The surface this nanobody covers, on a chemotaxis signal transduction protein from Cyanophyceae, is a largely hydrophobic patch of strands and loops with a helix at one edge. Structures and outcomes here are computed, not measured, so read every effect on binding as a prediction.

Target sequence: MPATTADELLCLSFQLSPTLPALLPAHECLEVLPIPTQQIVAIPDMPPAVMGVANWRGEVLWLLDLAHWLGFGSLLELFPNQLNHNVLILAQDKQRLGLVVAQVGQMFRCPLAQLQSPPGTEMTPALAQCLRGYWAQEPVFLVLDGQGIVQSLSSN

Starting nanobody: QVQLQESGGGSVQAGGSLTLSCAASGYTGNMIRQGWFRQAPGKENEGVAAISPYPGYITYADSVKGRFTISRDNAKDTVYLRMNSLKPEDTAIYYCASLVLNLGSRELLEYWGQGTQVTVSS

Residues are numbered sequentially along each chain, without an antibody scheme. Each candidate is compared with the baseline, the best design so far, and its replacements carry forward only if it takes over that role.

## Candidate 1

Problem: What do G29H in CDR1 and Y54F in CDR2 do?

Solution: They are predicted to boost binding and enter the baseline. Phe54 keeps tyrosine's contacts with target Trp62, Gln95 and Leu97 and adds Leu153, while His29 grazes target Val60. Shedding the hydroxyl may suit these mostly nonpolar surroundings, though neither replacement is isolated.

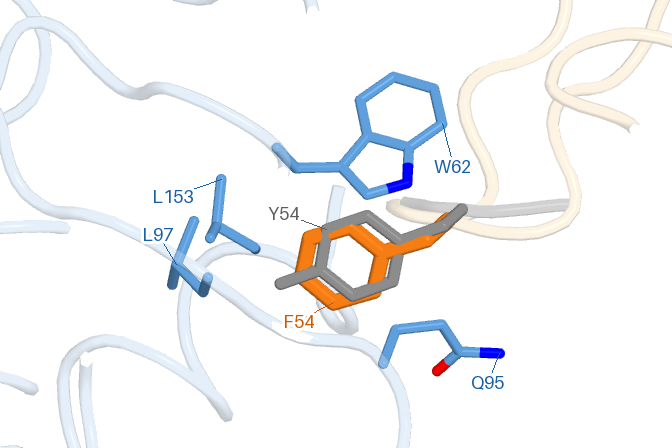
Y54F beside target Trp62, Gln95, Leu97 and Leu153, with the old side chain gray, the new orange and target residues blue. These views use one predicted model apiece and draw its polar contacts as dashes; the text counts only contacts that most of the models share.

## Candidate 2

Problem: How do I32L in CDR1 and S52A in CDR2 fare?

Solution: They are predicted to be harmless but no real help, so the baseline stays. Leu32, like isoleucine, meets target Ile43, Val53, Val60 and Trp62. Ala52 still touches target Met46, suggesting that serine's hydroxyl is dispensable.

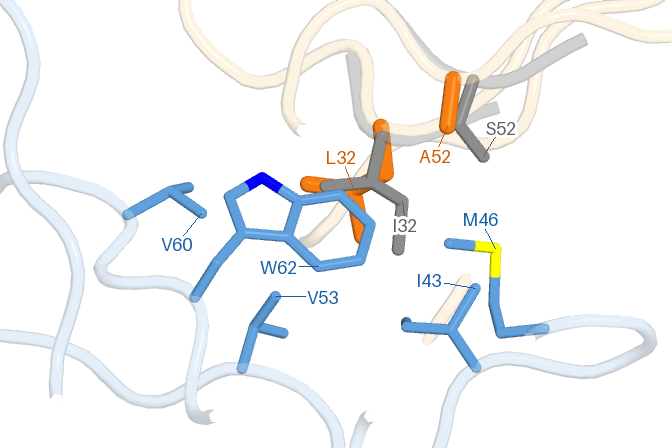
I32L and S52A among target Ile43, Met46, Val53, Val60 and Trp62.

## Candidate 3

Problem: What follows from R33H in CDR1 and R106Q in CDR3?

Solution: Predicted binding is weaker, and both are dropped. Arg33 hydrogen-bonds to the backbone of target Asp45 and rests on Met46; the shorter histidine loses the bond and only brushes Met46. Gln106 retains the contact with target Gln39, making position 33 the likelier cause.

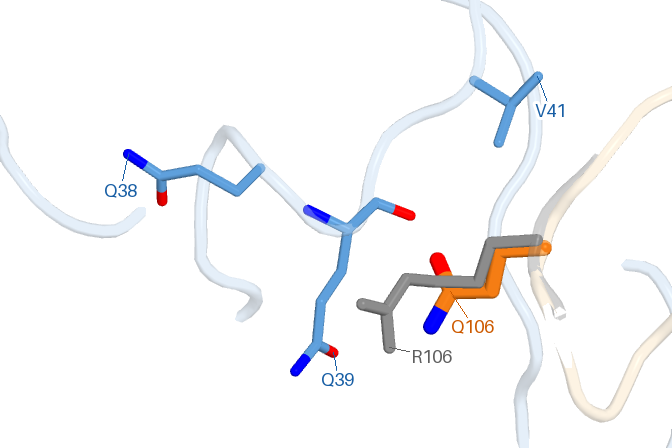
R106Q near target Gln38, Gln39 and Val41.

## Candidate 4

Problem: What happens with P53N and F54T in CDR2?

Solution: This candidate is far inferior by the score and is discarded. Binder Pro53 has no steady contact to lose, but Phe54 touches four target residues, which a small, polar threonine probably cannot span. The variant cannot be placed reliably, so its contacts are unknown.

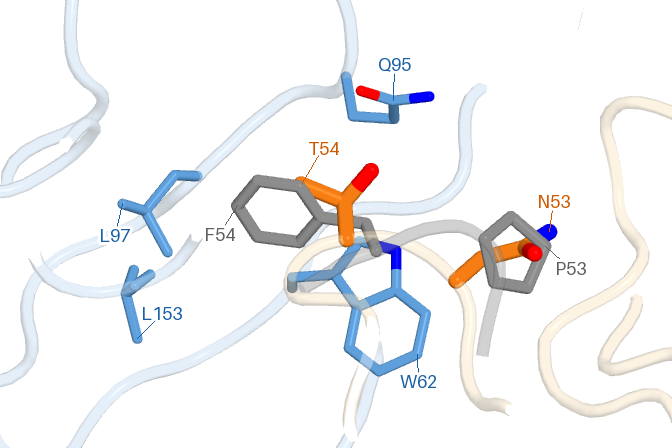
F54T and P53N, overlaid on the baseline pose, near target Trp62, Gln95, Leu97 and Leu153.

## Candidate 5

Problem: How does the design respond to R33K in CDR1 and Y57F in CDR2?

Solution: Predicted binding is stronger, making this the baseline. Lys33 hydrogen-bonds to the backbone of target Pro44 instead of Asp45. Phe57 keeps target Met46 and Pro47, leaves Asp45, and reaches the hydrophobic Val50, Trp69 and Leu153. Either change could account for the gain.

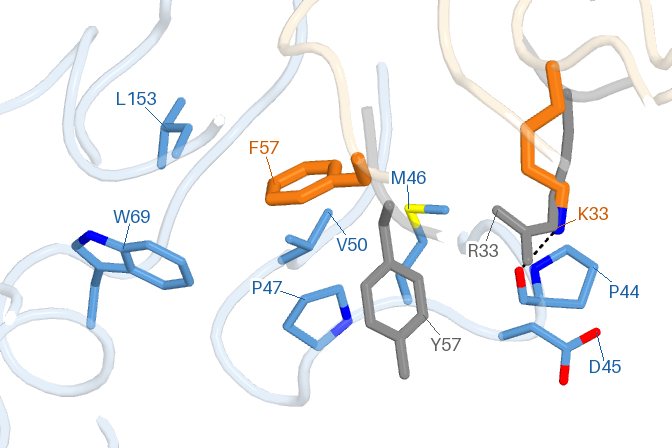
Y57F and R33K with target Pro44, Asp45, Met46, Pro47, Val50, Trp69 and Leu153.

## Candidate 6

Problem: What comes of P53V together with F57Y, which restores the original tyrosine?

Solution: The pair is predicted to be helpful and is carried forward. Binder Val53 lightly touches target Trp62 and Gln95, while Tyr57 retreats to Met46 and Pro47. Binder Phe54 trades a backbone hydrogen bond to Trp62 and contact with target Arg96 for packing against Trp62 and Leu153. Removing proline may let the loop settle differently, but the contacts do not clearly explain the gain.

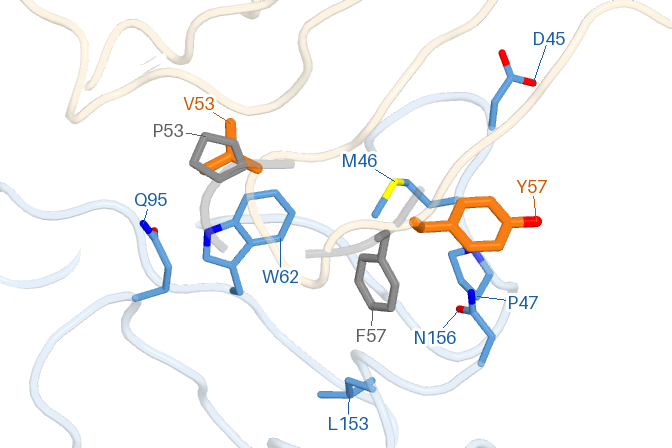
F57Y and P53V near target Met46, Pro47, Trp62 and Gln95.

## Candidate 7

Problem: What is the effect of P55S in CDR2 and R106P in CDR3?

Solution: They are predicted to diminish binding and are left behind. Ser55 still meets target Leu153, though with less nonpolar surface and rigidity than proline. Where arginine lies against target Gln39, Pro106 only skims Gln38, Gln39 and Val41. Either loss could matter.

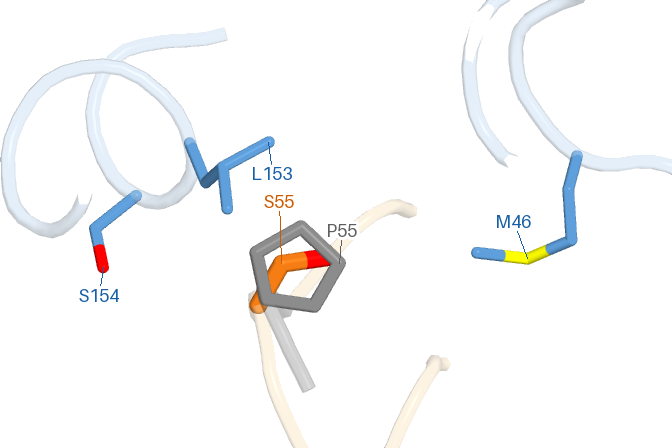
P55S beside target Met46, Leu153 and Ser154.

## Candidate 8

Problem: What if P55S is paired with F54R?

Solution: Predicted binding is much weaker, and the baseline holds. No trustworthy arrangement emerges. Arginine would bring a charge between target Trp62, Leu97 and Leu153, where the phenyl ring sits. Since the previous candidate also carries P55S and suffers less, F54R is the main suspect.

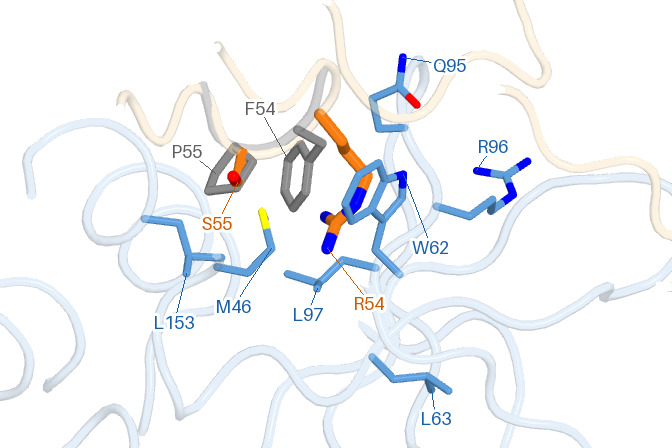
F54R and P55S, overlaid on the baseline pose, near target Trp62, Gln95, Leu97 and Leu153.

## Candidate 9

Problem: How do Y57D in CDR2 and L103I in CDR3 compare with the baseline?

Solution: They are inferior by the score and are not kept. Asp57 holds target Pro47 but loses Met46, for which a short, charged side chain is probably a poor partner. Ile103 still touches target Asn55, but lacks leucine's backbone hydrogen bond to it and the contact with Gly58.

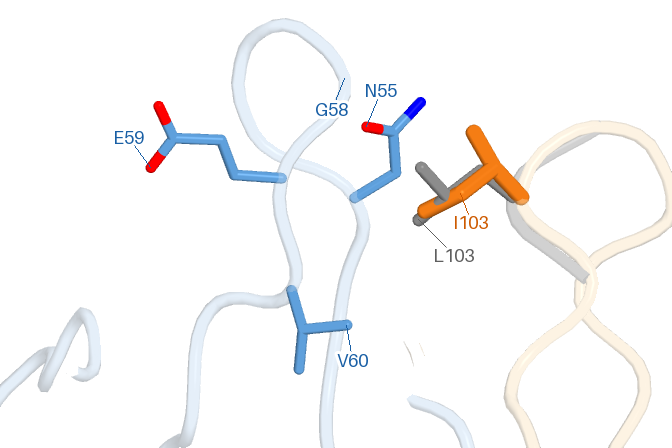
L103I by target Asn55, Gly58, Glu59 and Val60.

## Candidate 10

Problem: And if L103I comes with F54K?

Solution: The pair is predicted to diminish binding sharply and is rejected. The modelled complex is too uncertain to read contacts from. L103I also appears in the preceding, milder setback, which points toward lysine's charge being unwelcome beside target Trp62 and Leu97.

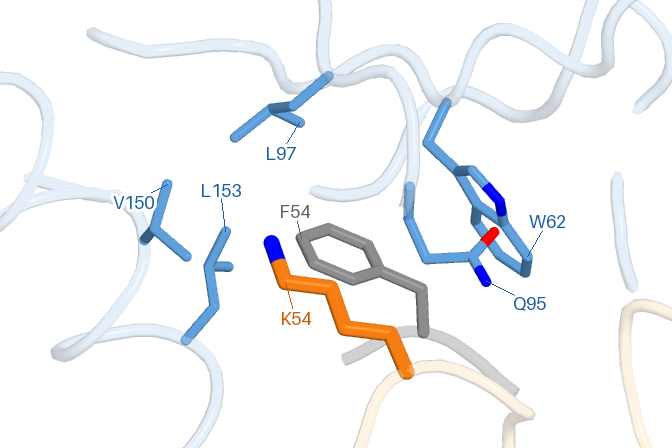
F54K, overlaid on the baseline pose, among target Trp62, Gln95, Leu97 and Leu153.

## Candidate 11

Problem: Where do N30S in CDR1 and F54L in CDR2 lead?

Solution: Predicted binding is weaker, so neither stays. Leu54 keeps target Trp62 and Gln95 but loses Leu97 and Leu153, suggesting that this site needs reach as well as hydrophobicity. Ser30 also makes fainter contact with target Val60 than asparagine does.

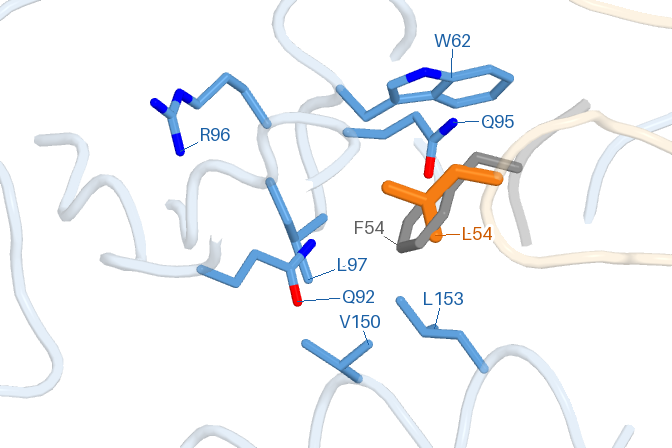
F54L among target Trp62, Gln95, Leu97 and Leu153.

## Candidate 12

Problem: What do P55T and Y57K bring to CDR2?

Solution: They are predicted to be very harmful and are set aside. Thr55 keeps target Leu153 and adds Met46 and Trp62, Lys57 keeps Met46 and Pro47, and binder Leu99 loses target Pro44. These contacts hardly explain so large a drop; a charge against nonpolar residues or a looser loop may be responsible.

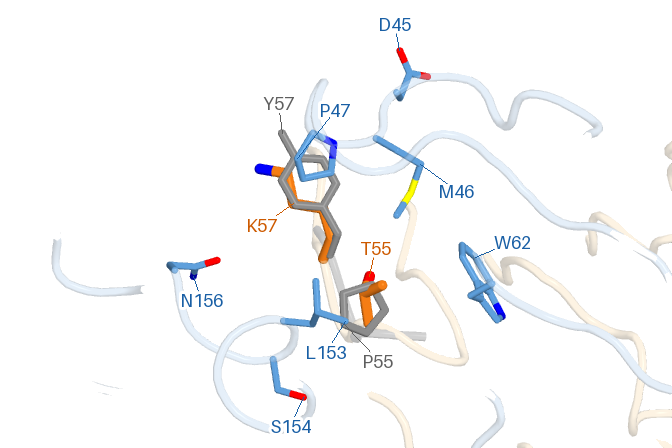
Y57K and P55T near target Met46, Pro47, Trp62 and Leu153.

## Candidate 13

Problem: What results from L103F and R106S in CDR3?

Solution: The candidate is superior by the score and becomes the baseline. Phe103 loses the backbone hydrogen bond but extends from target Asn55 and Gly58 to Glu59 and Val60. Ser106 gives up target Gln39 and just grazes Val41. The ring's broader coverage plausibly outweighs these losses, although its effect is not isolated.

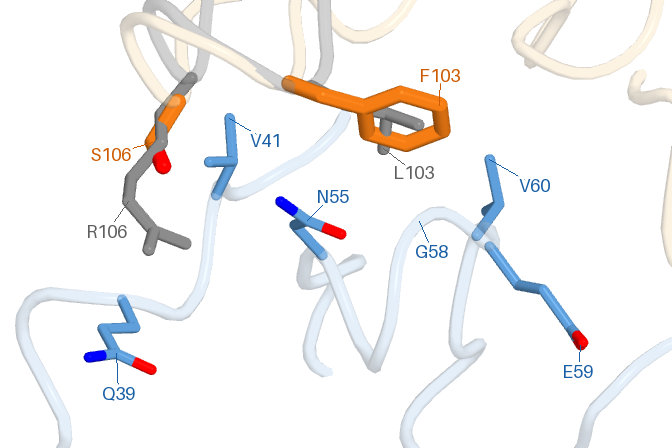
L103F and R106S with target Gln39, Val41, Asn55, Gly58, Glu59 and Val60.

## Candidate 14

Problem: How do F54N in CDR2 and L108F in CDR3 play out?

Solution: Predicted binding is far weaker, leaving the baseline unchanged, and the variant finds no dependable placement. Asparagine removes the ring that meets target Trp62, Leu97 and Leu153, echoing the other polar replacements there. Phe108 might also crowd target Val41, which leucine touches.

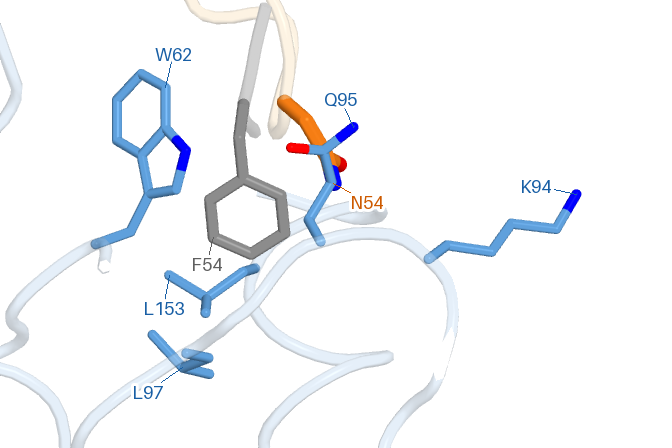
F54N, overlaid on the baseline pose, near target Trp62, Gln95, Leu97 and Leu153.

## Candidate 15

Problem: What about H29W in CDR1 and V53H in CDR2?

Solution: Predicted binding is about the same, and neither is adopted. Like their predecessors, binder Trp29 merely brushes target Val60, and His53 target Trp62 and Gln95. Both positions seem peripheral enough to accept extra bulk without benefit.

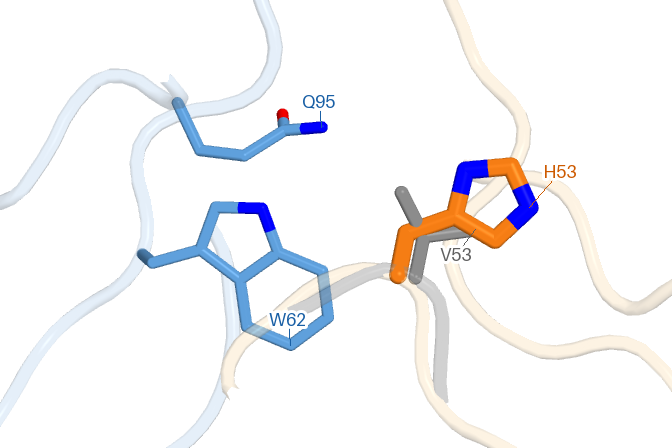
V53H near target Trp62 and Gln95.

## What the target asks of a binder

The best design overall is candidate 13, carrying G29H, R33K, P53V, Y54F, L103F and R106S. It is far superior to the start by the score, and its interface is predicted with confidence.

Final nanobody: QVQLQESGGGSVQAGGSLTLSCAASGYTHNMIKQGWFRQAPGKENEGVAAISVFPGYITYADSVKGRFTISRDNAKDTVYLRMNSLKPEDTAIYYCASLVLNFGSSELLEYWGQGTQVTVSS

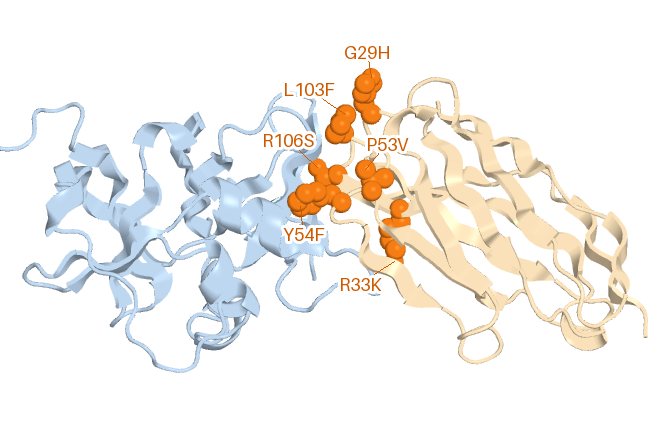
The whole final complex, with the target pale blue, the binder pale orange and side chains that differ from the start as orange spheres.

Because replacements come in pairs, lessons about single positions are inferences. The predictions most consistently favor an aromatic ring at binder position 54, preferably phenylalanine, against target Trp62, Gln95, Leu97 and Leu153. They also favor rings at 57, over target Met46 and Pro47, and at 103, across target Asn55 and Gly58 to Val60.

Around these, the favored binder has isoleucine or leucine at 32, a long hydrogen-bond donor at 33 reaching the target backbone at Pro44 or Asp45, and proline at 55 against target Leu153. Its Leu99, Leu101 and Leu108 cover target Pro44, Val53 and Val41. The predictions argue against smaller or charged side chains at 54, either charge at 57, histidine at 33, isoleucine at 103, and serine or threonine at 55.